Side-chain changes in a minibinder against a tail terminator

The target was the tail terminator from Pseudomonadota.

Target sequence: MPIDMQSEIIAEVIARLAVVESFGGLVSEDSVLRVIDAEDTEGLPDDFIVIQPGGVEELERAAGGGSVRERVTFNITAITRRRGFAPQLRAARLGIKAALPGPKGGLATQGVQVVAFLPETPMPPTEGRRWACHVMPLQVTYVQPLK

Starting binder sequence: GFKNKNVRLIIRYTDGRPTIISGETIIDTMRENGVSDKEIEDTLSFMKKDYPDPESDDPNDVSFPVPKSIVPPEIILDIFLFFALDDYRRAARQ

Binding was never measured; every structure and effect described here is a computed prediction.

The first mutant carried D86E, in the binder's third helix. The aspartate had hydrogen-bonded to target T41 and W131 and formed a salt bridge with R130. Due to this change, the predicted interaction was undermined, and the starting design remained the parent. The glutamate lay against target I36, T41 and W131 but made none of those polar bonds. The extra methylene probably carried the carboxylate past its partners.

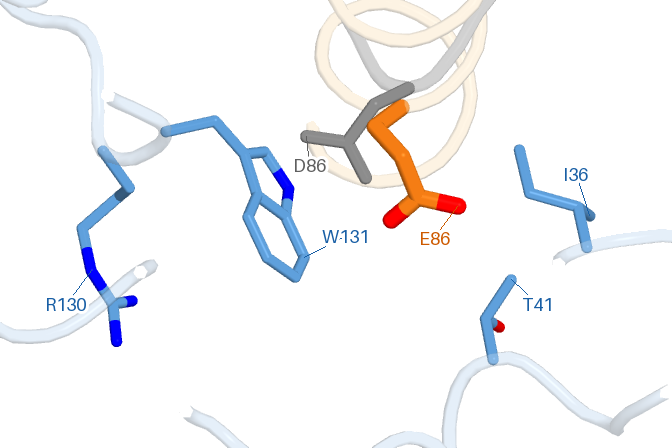
D86E, with the old side chain in gray, the new one in orange, and target I36, T41, R130 and W131 in blue. These views use one predicted model apiece and draw its polar contacts as dashes; a bond that most other predictions lack is treated as absent in the text.

V71Q/D86P replaced the same aspartate, along with a loop valine that rested on target T121 and V135. The pair likely disfavored complex formation, and strongly. The binder could not be placed reliably, so there were no new contacts to read. Proline may have distorted the helix, or glutamine may have been too polar for its site.

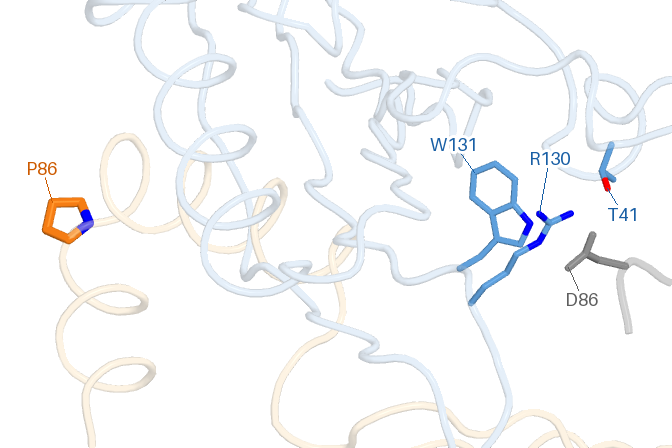
D86P, superimposed on the parent's pose, with target T41, R130 and W131.

F64Y added a hydroxyl to a ring in the binder's third strand that sat against target M123. The result was predicted to bind more tightly than the parent, and took its place. The tyrosine only grazed M123, but the nearby binder loop rearranged its contacts: S69 hydrogen-bonded to target T121 as P67 and V71 let go of it. Binder F83 also reached target C133. The benefit therefore seemed to be indirect.

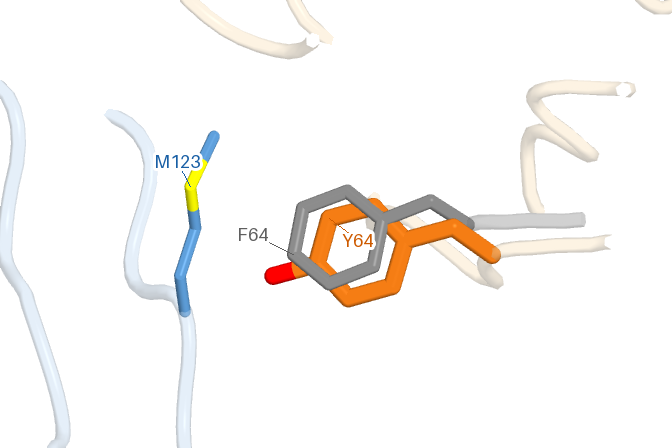
F64Y beside target M123.

D86Y put an aromatic ring in place of the aspartate that held target T41, R130 and W131. For predicted binding, this was essentially inconsequential, and the parent was kept. The tyrosine stayed against T41 and W131 and hydrogen-bonded to target E42 and R81. Those bonds may have offset the loss of the aspartate's polar contacts, and of the hydrogen bonds from binder Y51 to target R129 and binder D78 to target L33.

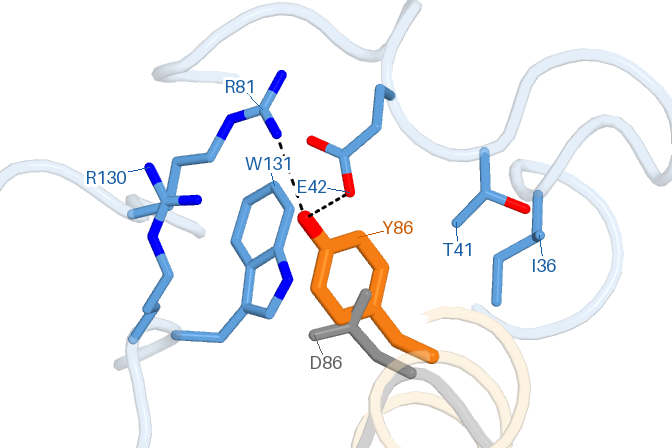
D86Y among target I36, T41, E42, R81, R130 and W131.

F82Y/R89K altered two residues of the third helix. Binder F82 nestled among target V32, I36, L44 and W131, while R89 only brushed I36. Against the parent, the pair was predicted to leave a far poorer binder. No dependable model of the complex emerged. Burying a hydroxyl in that hydrophobic pocket seemed the likelier cause, although neither change was tried alone.

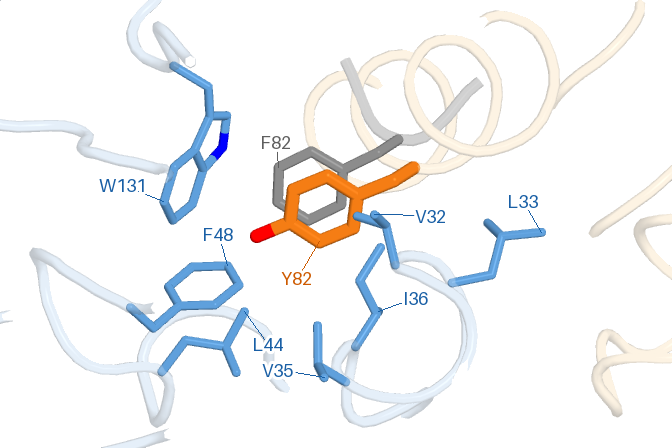
F82Y with surrounding target residues, including V32, I36, L44, F48 and W131.

V71L/R89P changed the loop valine, which now touched target V135, and the arginine at the edge of target I36. In this mutant, modelled recognition of the target was much poorer. The leucine reached both T121 and V135, but the proline made no lasting contact, and binder R93, a turn further on, lost its salt bridge to target E42. Proline lacks the amide hydrogen that a helix relies on and may have disturbed this end, though the leucine could also have contributed.

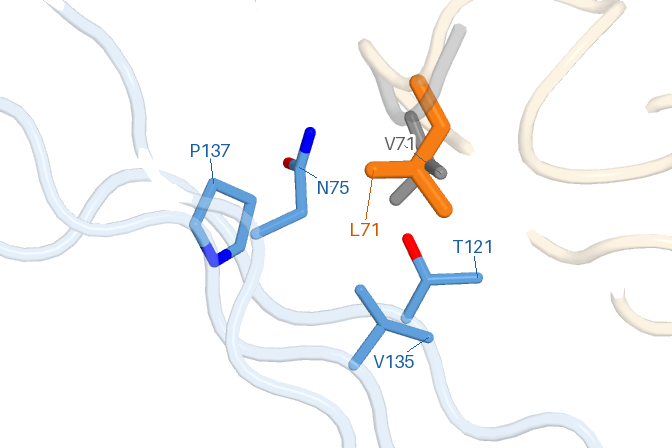
V71L with target N75, T121, V135 and P137.

T43V/F83M replaced a second-helix threonine that had no stable contact with the target, and a third-helix phenylalanine that leaned on target W131 and C133. Due to these changes, the computed interaction was reinforced, and both joined F64Y in the parent. V43 still did not engage the target, and M83 kept only W131, so the contacts did not explain the gain. A flexible methionine might have fitted more easily, or the valine might have helped the binder's own fold.

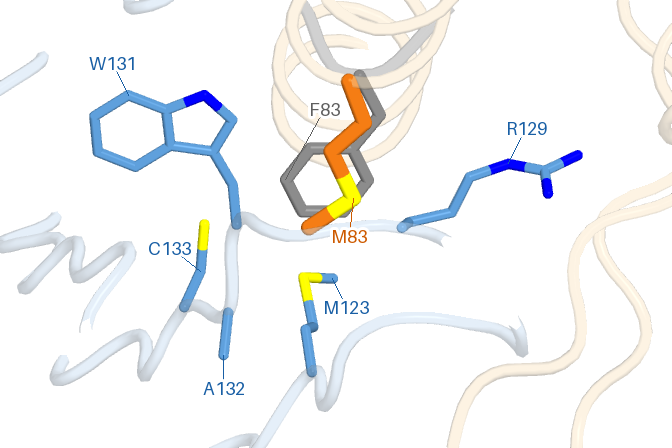
F83M with target M123, R129, W131, A132 and C133.

S69F/L81V removed the loop serine that hydrogen-bonded to target T121 and shortened a third-helix leucine lying on target L33. This combination likely disfavored complex formation by a wide margin. The valine still met L33, but the phenylalanine found no steady partner. Binder P67 and I70 came away from target P122 and L118, and binder N33 lost its hydrogen bond to target S31. The loop appeared to have lost an anchor, and valine, a weaker helix former than leucine, may have added to the cost.

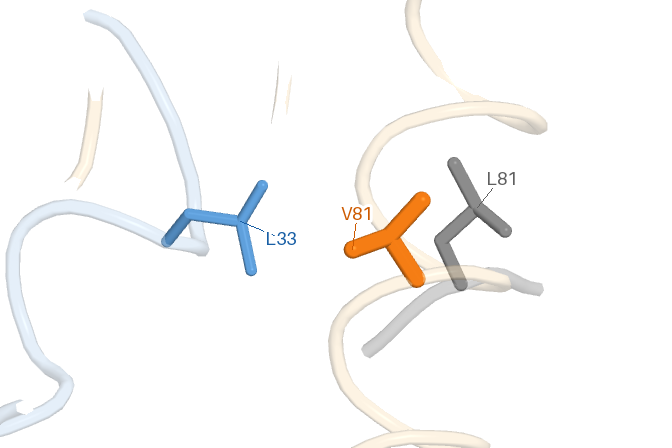
L81V beside target L33.

I79V/L81M changed that leucine again, together with binder I79, which pressed against target M123 and C133 from the same helix. The resulting protein was predicted to be a much looser binder than the parent. Both new residues kept their partners, yet binder S69 and I70 lost hold of target T121 and L118. Even conservative changes in the middle of this helix may have shifted how the binder sat, at the expense of the loop.

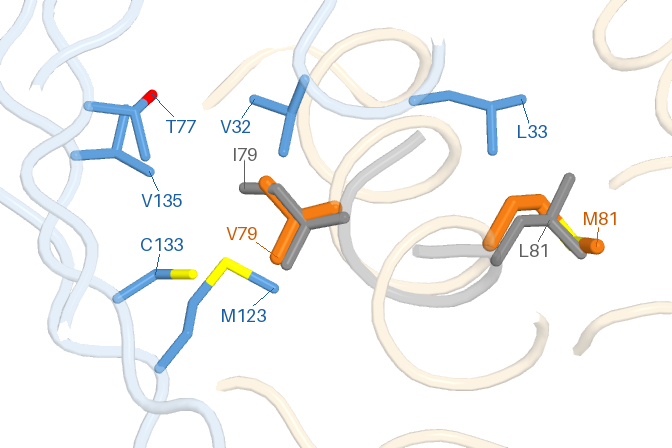
I79V/L81M with target V32, L33, T77, M123, C133 and V135.

N33R/D50E involved the first and second helices. Binder N33 hydrogen-bonded to target S31 and touched L33 and R34, while binder D50 held target R129 through a salt bridge and a backbone hydrogen bond. For computed binding, the pair made little difference and was not kept. The arginine preserved the asparagine's contacts, but the glutamate only skimmed target E127, and binder Y51 and D87 also lost their bonds to R129. Either those exposed bonds were worth little, or gains such as a hydrogen bond from binder D78 to target S31 made up for them.

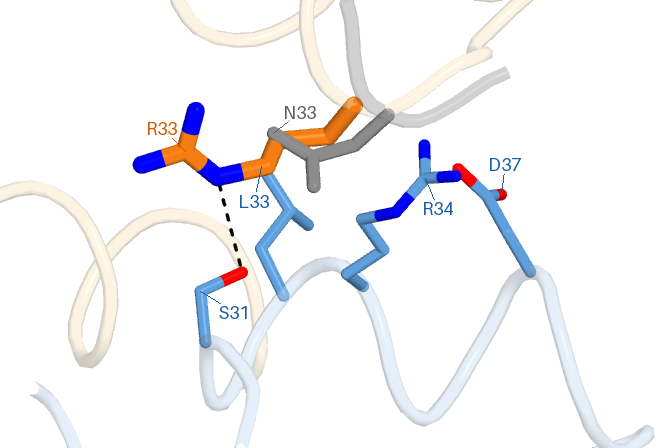
N33R with target S31, L33, R34 and D37.

S69H/V71L enlarged both the serine bonded to target T121 and the valine on target V135. Against the parent, this was predicted to leave a poorer binder. The histidine made no consistent contact, the leucine spread onto T121, and binder I70 lost target L118. As with phenylalanine at 69, a ring apparently could not do the job of the small hydroxyl side chain, although both rings had arrived with a second change.

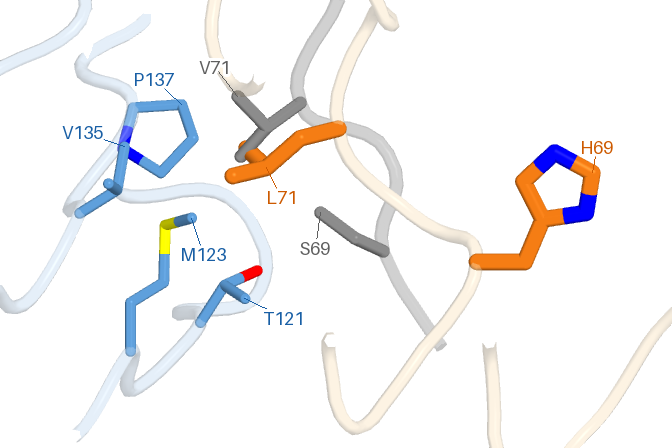
S69H/V71L with target T121, M123, V135 and P137.

Y64F/M83F restored two original phenylalanines, leaving only T43V from the earlier changes. Y64 had lightly touched target M123 and T126, and M83 had rested on target W131. In this mutant, predicted recognition was far poorer. F64 settled on M123 and F83 on W131, while the loop went back to meeting target T121 through P67 and V71, without the S69 hydrogen bond. This reversed the shift seen with F64Y, supporting a link between the tyrosine and the loop's position. It also suggested that T43V alone could not account for the earlier gains.

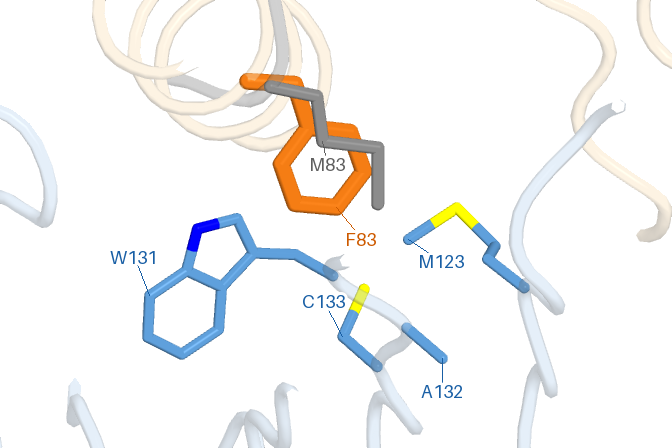
M83F with target M123, W131, A132 and C133.

D86A/R90D removed the aspartate bonded to target T41, R130 and W131, and placed another one a helical turn along, where binder R90 had sat close to the like-charged R130. Due to this pair, the modelled interaction was strengthened, and the mutant became the parent. A86 tucked against W131, and D90 now supplied the hydrogen bond to it. Binder F46 met target R129, Y51 moved to target T126, and Y64 closed on target M123. Relieving the repulsion while keeping a bond to the tryptophan was a plausible explanation, though the credit belonged to the two changes together.

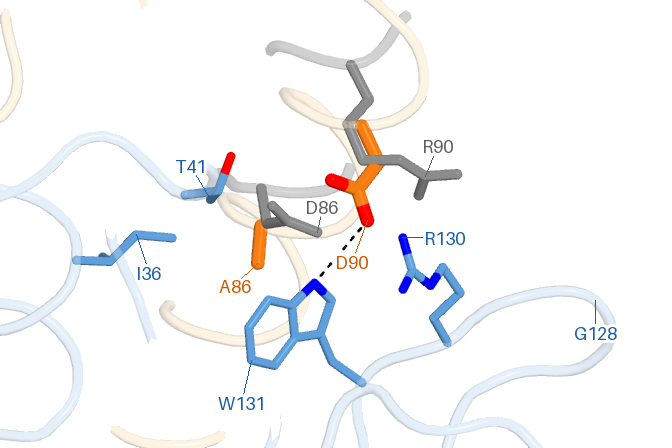
D86A/R90D with target I36, T41, G128, R130 and W131.

Y64M/L81V replaced the tyrosine, which by now lay on target M123 and hydrogen-bonded to the backbone of P124, and the leucine on target L33. The changes likely disfavored complex formation. Both side chains retained their hydrophobic partners, but methionine had no hydroxyl to offer P124. Binder N33 also lost its bond to target S31, as it had in the other mutant containing L81V, so either change could have been responsible.

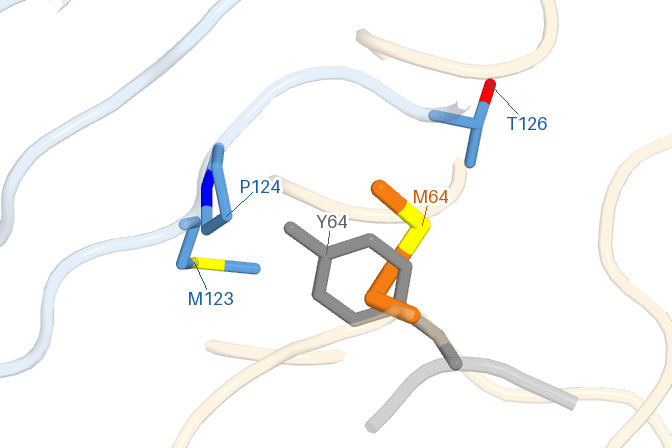
Y64M with target M123, P124 and T126.

V35F/A86L added bulk at a binder loop valine that scarcely reached target D37 and at the alanine on target W131. The result was predicted to bind more loosely than the parent and was set aside. F35 contacted target L33 and I36, and L86 contacted I36, T41 and W131, but binder D78 lost contacts with target S31 and V32, including a hydrogen bond to the V32 backbone. Crowding around I36 may have levered the helix away. Size alone at 86 was an unlikely cause, since tyrosine had been tolerated there in an earlier parent; unlike glutamate and leucine, it had not pressed on I36.

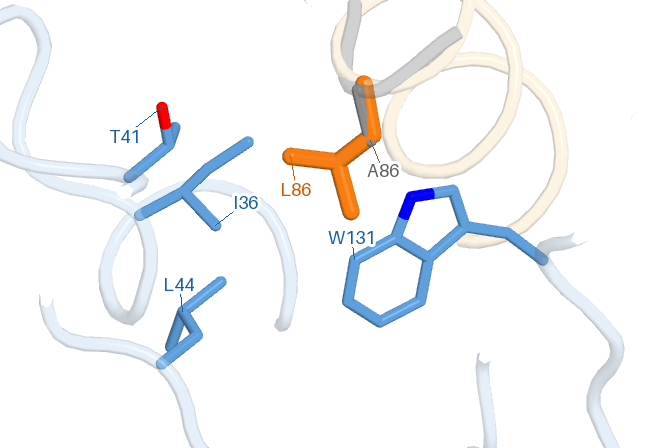
A86L with target I36, T41, L44 and W131.

The best design overall carried T43V/F64Y/F83M/D86A/R90D. It was predicted to bind far better than the starting design, with a confidently modelled interface.

Final binder sequence: GFKNKNVRLIIRYTDGRPTIISGETIIDTMRENGVSDKEIEDVLSFMKKDYPDPESDDPNDVSYPVPKSIVPPEIILDIFLFMALADYRDAARQ

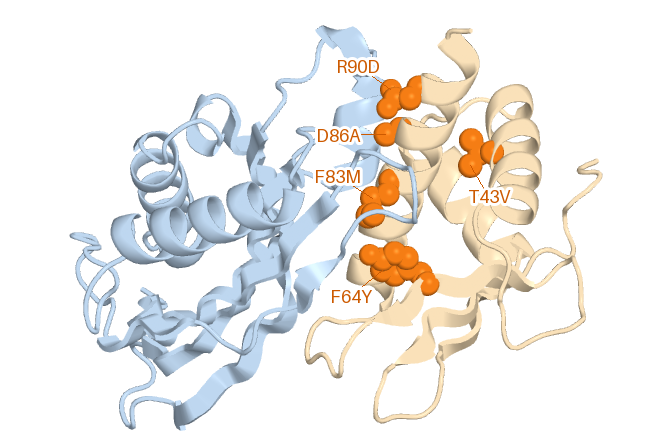
The whole final complex, with the target in pale blue, the binder in pale orange and the side chains that differ from the start as orange spheres.

Taken together, the predictions favored a binder that laid the hydrophobic face of its third helix across the target. Binder F82 filled the pocket lined by target V32, I36, F48 and W131, flanked by binder I79, L81, M83 and L85, while binder D78 hydrogen-bonded to target Q52 and the backbone of V32 and L33. Near target R130 and W131, the preferred combination was a small alanine at 86 with an acid at 90. Along the target's T121 to P124 stretch, the predictions favored hydroxyl groups, from binder Y64 and S69, with I70 and V71 covering target L118 and V135.

The designs that fared worse carried proline in the third helix, tyrosine at 82, glutamate or leucine at 86, larger side chains at 69 or 71, or substitutes for binder I79 and L81. Most of these were seen only in pairs, so the case against each is tentative. Added contacts tended not to help predicted binding when the hydrogen bonds of binder S69 or D78 were lost in exchange.